Side-chain swaps in a nanobody against an archaeal Hsp20 protein

The starting design is a 115-residue nanobody (VHH) directed at an Hsp20 family protein from a Candidatus Bathyarchaeota archaeon.

Target sequence: MKEPEPLIDIFQNGDNIMVVAELKGFRKENIKARVEKRRLVLSANAHGRSYHKILSLPKAVVPESMRMAYKNGVVEIILKKAIEAKAIKELAG

Starting nanobody: QVQLQESGGGLVQAGGSLRLSCAASGSTISSSFVTWYRQAPGKQREWVATMTGLGLLDYASSVEGRFTLSRDNAKNTVYLQMNSLKPEDTAVYYCNLYYEGESYWGQGTQVTVSS

Predicted complex (target, then binder):
């Protein structure tokens, strides 16, 4: 029987996209996250173990807004929703 | 069965302060996302502030610098300290708890800020 895949939850809350992942067996410095358009690339490497996942985000986000916390095998990532489409519509009238 | 109870609302003059409480039962707030929303008469519900399970905080720009989230894990309660209140802060404030794909709402507590 295969080990269950780590749990990942992606949801919207206020001005943010929230990502919560169960990612046991790593340290915060082993975890990298980056945004490519509407995708979040989450990776981790330690002790001969590696994890790599590309996650589809429900909205475009501001990459430089990313904040990450990791504790007790749980990573939390907060990204601000991009306002480009809404802001463009308001400016264009 | 998760239940949320908001409290601490009331009538206050502009410039005043209130502290709202969101007490949870049936779930642990330190492993959950707790969010405050508000809804003024005739308006859509508006996001106010969020505290993540690991303690990251985020605020709507309209309240940043005036409102502060905190929690007391022993009481399983999240607080929203609201300072420098303005008439435009008048609304029913709702607490939302998000845990493992499920969302739970309280009944709301009224905040009225008079000029």
């Amino acid at each position: 029987m295969k080990e269950p895949e780590p749990l990942i939850d992606i949801f919207q809350n206020g001005d943010n996209i929230m990502v919560v992942a169960e990612l046991k067996g790593f340290r915060k410095e082993n975890i990298k996250a980056r945004v490519e358009k509407r995708r979040l690339v989450l990776s981790a490497n330690a002790h001969g173990r590696s994890y790599h996942k590309i996650l589809s985000l429900p909205k475009a986000v501001v990459p430089e807004s990313m904040r990450m916390a990791y504790k007790n095998g749980v990573v939390e990532i907060i990204l601000k929703k991009a306002i480009e489409a809404k802001a463009i519509k308001e400016l264009a009238g | 069965q998760v239940q949320l109870q908001e409290s601490g609302g009331g009538l206050v003059q502009a410039g005043g302060s209130l502290r709202l409480s969101c007490a949870a039962s049936g779930s642990t707030i330190s492993s959950s996302f707790v969010t405050w929303y508000r809804q003024a008469p005739g308006k859509q519900r508006e996001w106010v502030a969020t505290m993540t399970g690991l303690g990251l905080l985020d605020y709507a720009s309209s309240v940043e610098g005036r409102f502060t989230l905190s929690r007391d894990n022993a009481k399983n309660t999240v607080y929203l300290q609201m300072n420098s209140l303005k008439p435009e802060d008048t609304a029913v404030y709702y607490c939302n708890l998000y845990y493992e794909g499920e969302s739970y709402w309280g009944q709301g507590t009224q905040v009225t800020v008079s000029s």

Numbering runs sequentially along each chain and follows no antibody scheme. All structures and binding changes here are computational predictions, unconfirmed by measurement.

The nanobody sits against a patch made mostly of β-strands. Its CDR2 runs alongside target residues R67 to K71 and reaches target E76, I78 and K80. In CDR1, F33 covers target F11, M18, V20 and E76, while T35 hydrogen-bonds to target N13. Framework W47 rests on the target's G14–D15 loop, and Y98 in CDR3 meets target D9 and F11. Each candidate is built from, and compared with, the best design so far, called the parent sequence.

1. The swap is G53I in CDR2, where glycine makes a backbone hydrogen bond to target E76. In the model, G53I appears detrimental to binding. Isoleucine keeps that bond and adds no contact. The contacts do not explain the loss, though a bulky, branched residue may sit awkwardly in this loop.

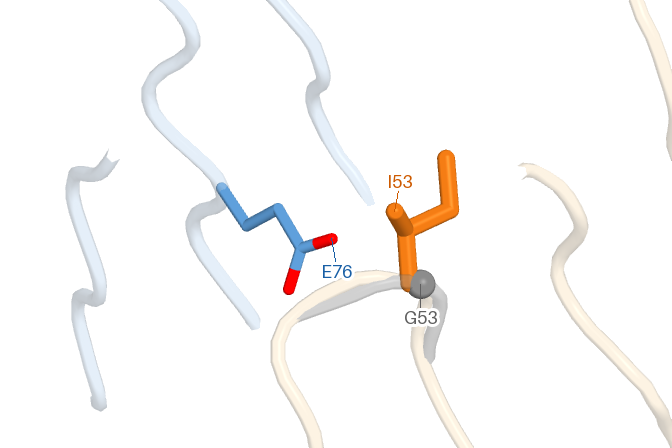
G53I beside target E76, with the old side chain in gray, the new one in orange and target residues in blue. Throughout, dashed lines are the polar contacts of just the one model drawn; the text follows the consensus of the predictions, so the two can differ.

2. L56D replaces a CDR2 leucine that lies against target A69 and I78. The predicted outcome is a large loss of binding, and the nanobody no longer settles into a reliable position. Aspartate probably pays heavily for bringing a charge onto nonpolar surface, close to the acidic target E76.

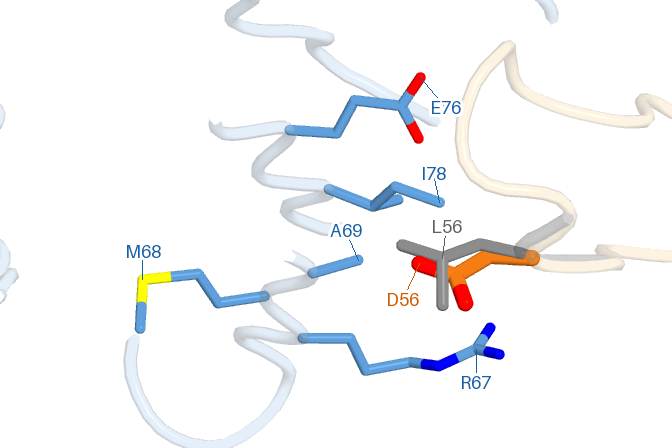
L56D laid onto the earlier design's pose, with target R67, M68, A69, E76 and I78.

3. Y98L changes the CDR3 tyrosine that hydrogen-bonds to target D9 and touches both D9 and F11. Checked in silico, it looks like a major binder downgrade. No dependable binding arrangement emerges. Leucine offers neither a ring for target F11 nor a polar tip, which may leave this end of the interface poorly held.

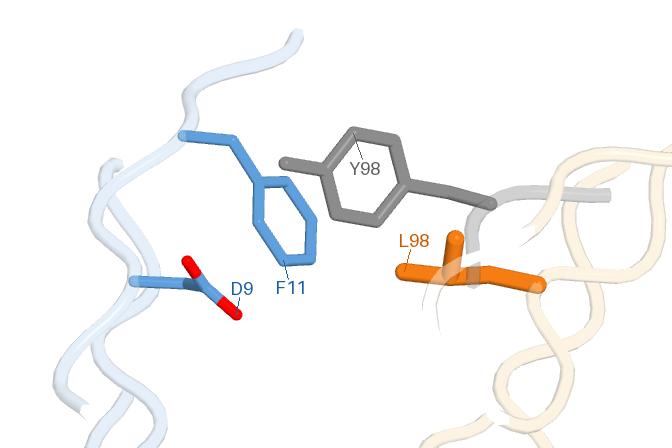
Y98L with target D9 and F11.

4. This candidate combines T52H and D58R in CDR2. T52 hydrogen-bonds to target E76 and touches I78, while D58 hydrogen-bonds to target N16 and forms a salt bridge with K80. The pair appears strongly detrimental to predicted binding, and the placement becomes uncertain. Histidine could crowd target E76 and arginine could repel K80, but their effects cannot be separated.

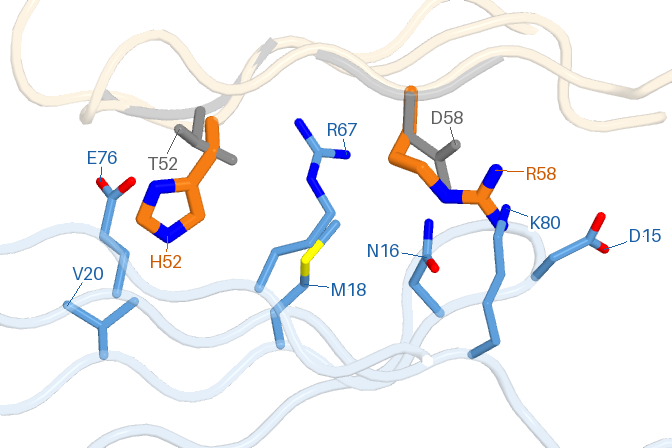
T52H and D58R laid onto the earlier design's pose, with target residues including N16, E76 and K80.

5. D58Q alters the same aspartate, the partner of target N16 and K80. The computed outcome is a gain in binding. Glutamine gives up the salt bridge, hydrogen-bonds to the backbone of target S65 and lies along I78 and K80. Framework Y37 now touches and hydrogen-bonds to target G14, and W47 reaches target N16, while Y98 slips away from target D9. The longer, neutral side chain seems to seat the nanobody better. D58Q enters the parent sequence.

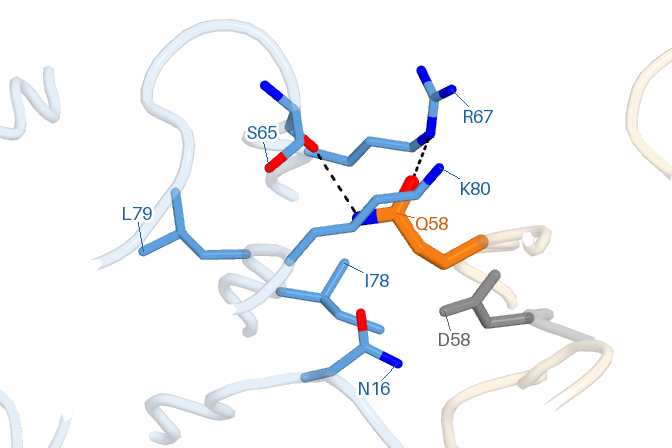
D58Q with target N16, S65, I78 and K80.

6. Y59E and Y98I come together. Y59 in CDR2 makes a backbone hydrogen bond to target K80, and Y98 leans on target F11. In silico, this looks like a steep downgrade. E59 keeps the backbone bond, but I98 only grazes target Q12 and M18, and both Y37 and W47 lose their close fit against target G14. Isoleucine may share leucine's shortcomings at 98, although Y59E could also contribute.

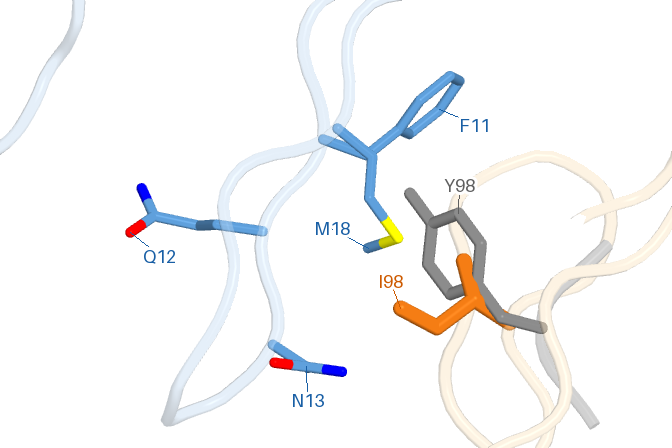
Y98I with target F11, Q12, N13 and M18.

7. The swaps are T50Y, at a CDR2 threonine touching target I78, and Y98F, at the tyrosine against target F11. Together they appear highly detrimental to modelled binding, leaving no trustworthy complex. Tyrosine may be too large for position 50, and phenylalanine removes a hydroxyl at 98. Either could be responsible.

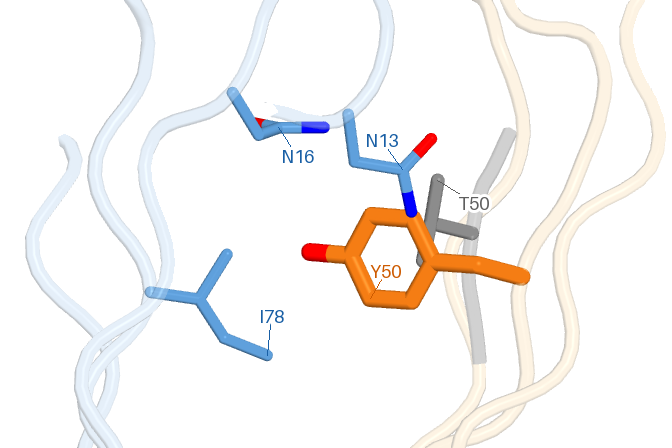
T50Y with target N13, N16 and I78.

8. L56S replaces the leucine, which in this parent sequence nestles among target R67, M68, A69, E76 and I78. The predicted outcome is a sharp loss of binding. Serine only brushes target E76 and I78. T35 loses its bond to target N13 and Y37 leaves target G14, although W47 meets target N13 and Y98 bonds to target D9. An uncharged replacement also fares badly, so the leucine's hydrophobic bulk probably matters.

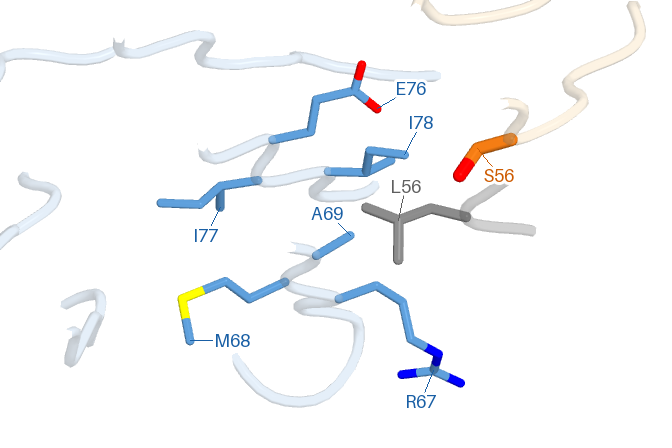
L56S with target R67, M68, A69, E76 and I78.

9. F33Y and V34T both lie in CDR1. F33 rests on target F11 and M18, while V34 has no stable target contact. The calculation suggests a major downgrade. Y33 keeps both neighbors and adds target V20, and T34 stays out of the interface. Q58 gains target N16, and W47 loses target K80. These shifts hardly explain the drop. A hydroxyl on a nonpolar patch, or a polar residue in the nanobody's core, might be the cost.

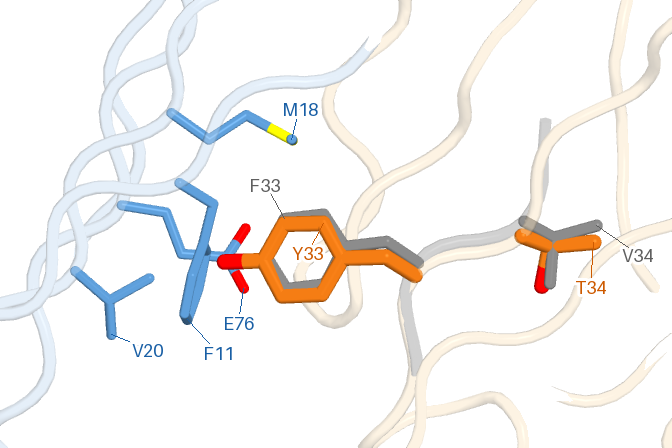
F33Y and V34T with target F11, M18, V20 and E76.

10. G53A and L57T change CDR2 residues whose backbones hydrogen-bond to target E76 and R67, respectively. The pair appears beneficial to predicted binding. Both bonds persist, and T50 picks up target M18. Alanine may stiffen the loop and threonine may favor an extended backbone, but neither can be credited alone. Both join the parent sequence.

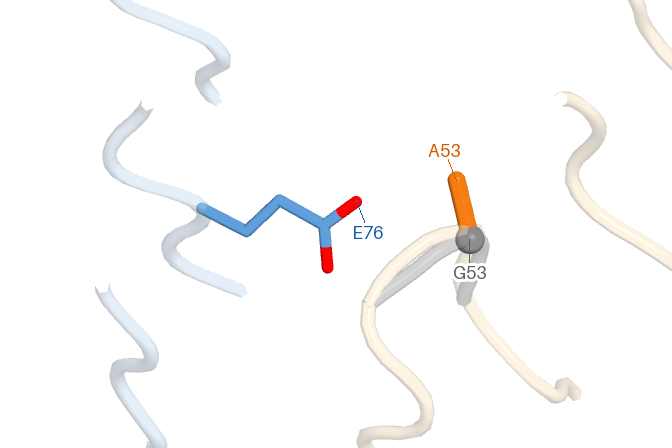
G53A with target E76.

11. This candidate carries F33I and A53R. F33 now spans target F11, M18, V20 and E76, and A53 has the backbone bond to E76. The modelled outcome is a loss of binding. I33 reaches only target F11 and M18, while R53 keeps the backbone bond without forming a salt bridge. T57 gains a hydrogen bond to target R67, and T50 loses target M18. Reduced coverage at 33 and extra bulk at 53 are both plausible causes.

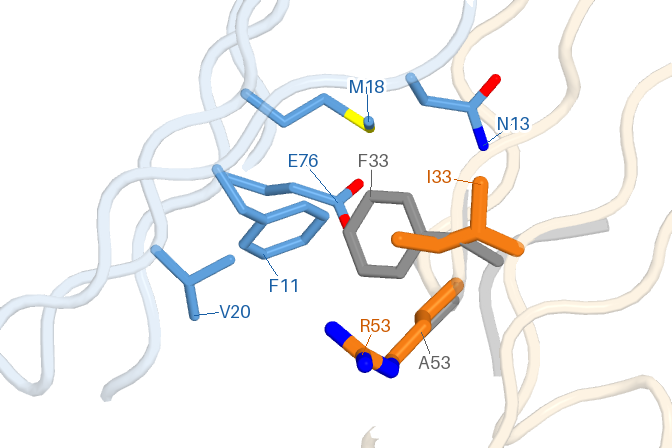
F33I and A53R with target F11, M18, V20 and E76.

12. T52V exchanges the threonine's hydroxyl for a methyl group, where T52 touches and hydrogen-bonds to target E76. Checked in silico, it looks like a large downgrade. Valine contacts target E76 and I78 but cannot make the bond. Y37 and W47 loosen from target G14, and T50 from target M18. Because the side chains are nearly the same shape, the hydroxyl's bond is probably what counts.

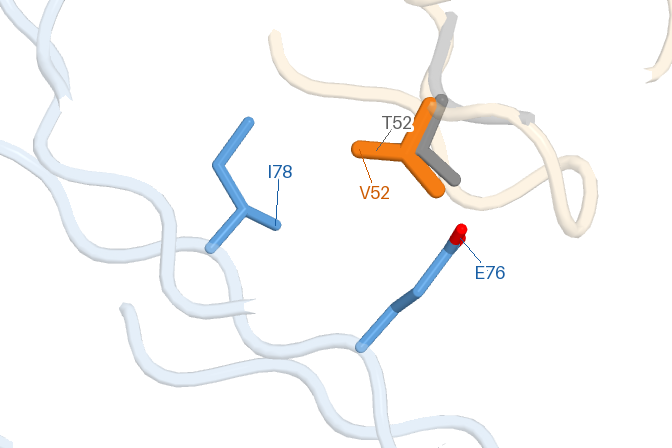
T52V with target E76 and I78.

13. A53S is paired with Q58L. A53 bonds to target E76 through its backbone, while Q58 bonds to the target S65 backbone and lies along I78 and K80. The combination appears very detrimental in the prediction. S53 adds a side-chain bond to target E76, and L58 turns to target M18 and I78, giving up S65. Y37 leaves target G14 and W47 leaves target N16, while Y98 bonds to target D9. The shift largely undoes what came with glutamine, which casts suspicion on the leucine.

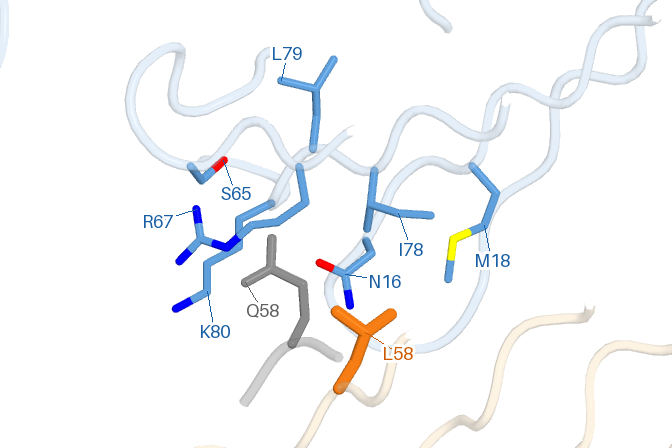
Q58L with target M18, S65, I78 and K80.

14. A53S now comes alone, at the alanine whose backbone bonds to target E76. The computed outcome is no real change in binding. Serine keeps the backbone bond, with no side-chain bond this time. A small residue seems sufficient here, and Q58L becomes the likely cause of the previous loss. The parent sequence keeps alanine.

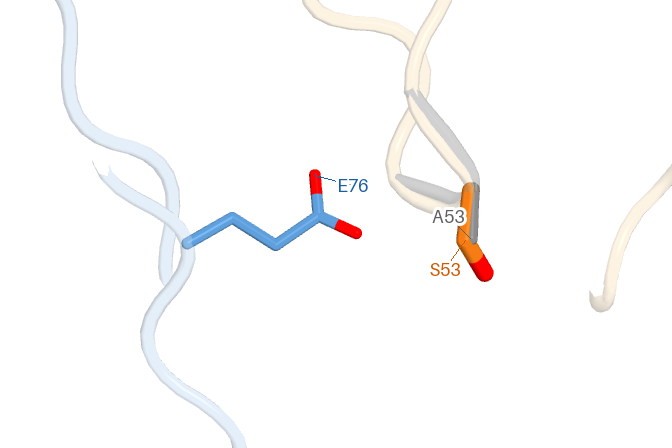
A53S with target E76.

15. Q58N shortens the side chain that reaches target S65, I78 and K80, and Y98L replaces the tyrosine on target F11. In silico, the pair looks like a severe downgrade, with no well-defined position on the target. Asparagine may fall short of target S65. However, Y98L alone was already damaging in the starting design, so this says little about Q58N.

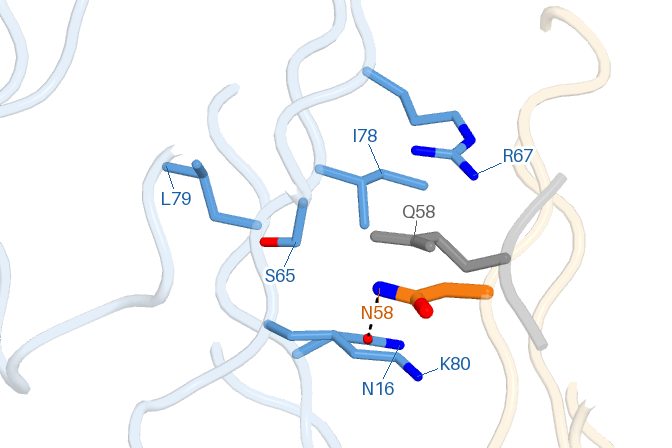
Q58N with target N16, S65, I78 and K80.

16. The swaps are T35Y, where threonine hydrogen-bonds to target N13, and Y98E, where tyrosine contacts target F11. Together they appear beneficial to modelled binding. Y35 lies against target N13 and M18, while E98 and its CDR3 neighbor N96 both hydrogen-bond to target N13. T50 bonds to target N16 instead of touching M18, and T52 gains target I78. Y37 eases off target G14, and W47 off target K80. The ring may fill space while glutamate takes over bonding to the asparagine, though neither swap is isolated. Both enter the parent sequence.

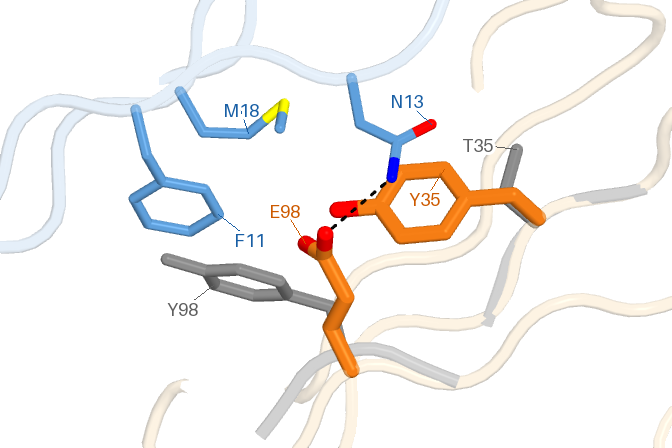
T35Y and Y98E with target F11, N13 and M18.

17. L56N alters the leucine still seated among target R67, M68, A69, E76 and I78. The predicted outcome is a heavy loss of binding, and no convincing complex forms. Asparagine is close to leucine in size, so this result, alongside aspartate and serine, suggests that the site needs nonpolar character.

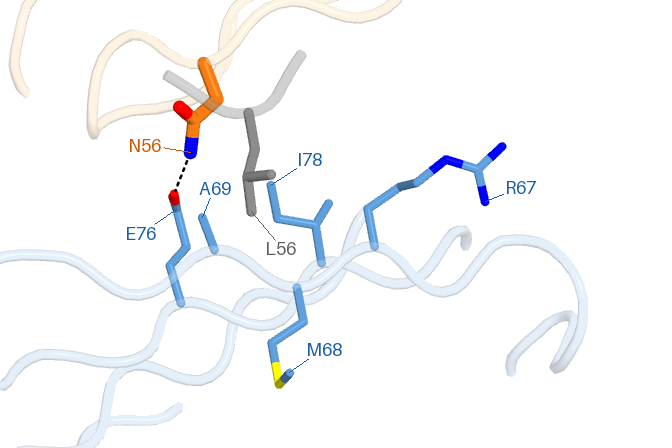
L56N with target R67, M68, A69, E76 and I78.

18. Q58Y accompanies N96S. Q58 touches target N16, I78 and K80 and bonds to the S65 backbone, while N96 bonds to target N13. Computationally this looks like a large downgrade, and the binding orientation is unresolved. A rigid ring may not fit glutamine's path, and serine may be too short to reach target N13. The blame cannot be divided.

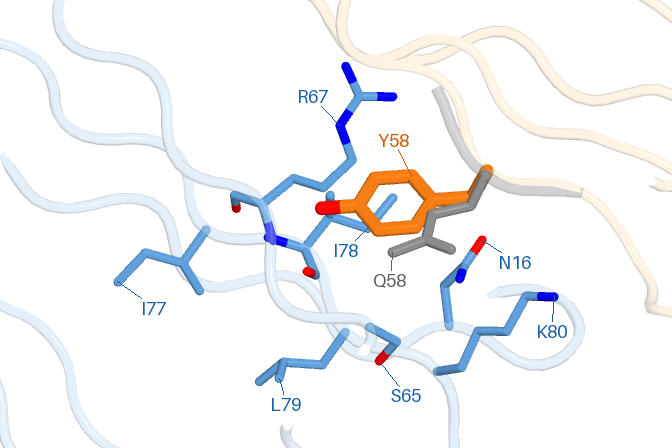
Q58Y laid onto the earlier design's pose, with target N16, S65, I78 and K80.

19. Y35E and E98R replace the tyrosine against target N13 and M18 and the glutamate bonded to N13. The pair appears detrimental to predicted binding. E35 touches only target N13, and R98 moves to target F11. Y37 loses a hydrogen bond to target N13, F33 loses target E76, and T52 loses target I78. Thinner cover over target M18 and weaker bonding around N13 could both contribute.

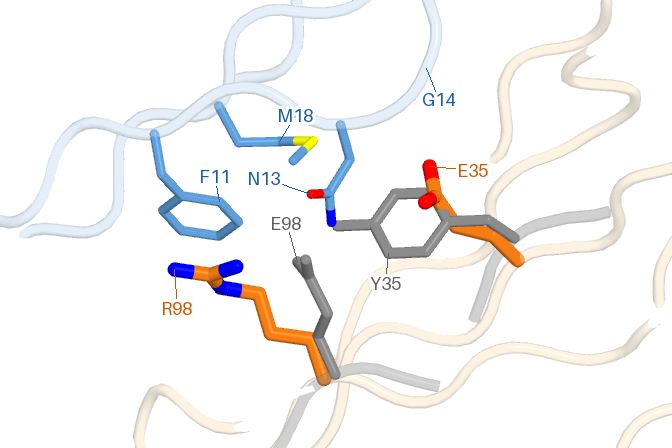
Y35E and E98R with target F11, N13, G14 and M18.

The best design overall is candidate 16, which carries T35Y, G53A, L57T, D58Q and Y98E. It is predicted to bind far better than the starting design, and its interface is modelled with confidence.

Final nanobody: QVQLQESGGGLVQAGGSLRLSCAASGSTISSSFVYWYRQAPGKQREWVATMTALGLTQYASSVEGRFTLSRDNAKNTVYLQMNSLKPEDTAVYYCNLEYEGESYWGQGTQVTVSS

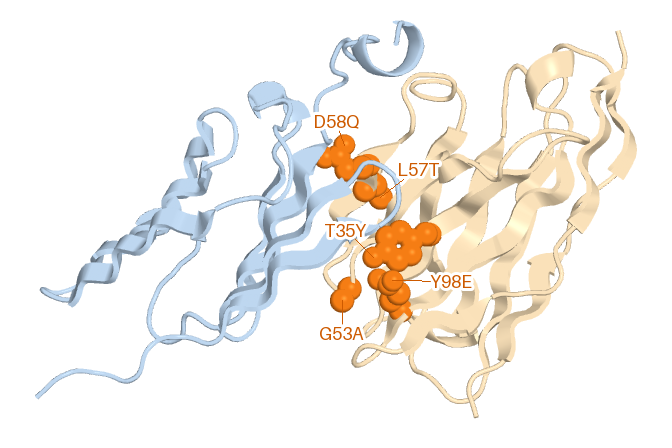
The final complex, with the target in pale blue, the nanobody in pale orange and the side chains that differ from the start as orange spheres.

The predictions favor a CDR2 that holds the target through backbone hydrogen bonds, from positions 53 and 54 to target E76, 57 to target R67 and 59 to target K80. Three side chains have the clearest support: hydrophobic L56 over target A69 and I78, T52 with its hydroxyl on target E76, and Q58 reaching the target S65 backbone. Position 53 does best small, as alanine or serine. L54 covers target A69 to K71 and framework E64 pairs with target K80, though neither is varied here.

Across the rest of the site, the favored design places F33 and Y35 over target M18 and its neighbors, and W47 on the target's G14–N16 stretch. T50 bonds to target N16, while Y37, N96 and E98 surround target N13 with hydrogen bonds. Support for the side chains in this region is less direct, since it comes from paired swaps or from contacts alone.

The predictions argue against polar residues at 56, removing the hydroxyl at 52, isoleucine at 53, and leucine at 58 or 98. Large rings at 50, 52 or 58 and replacements for F33 are also suspect, although each is seen only alongside another swap.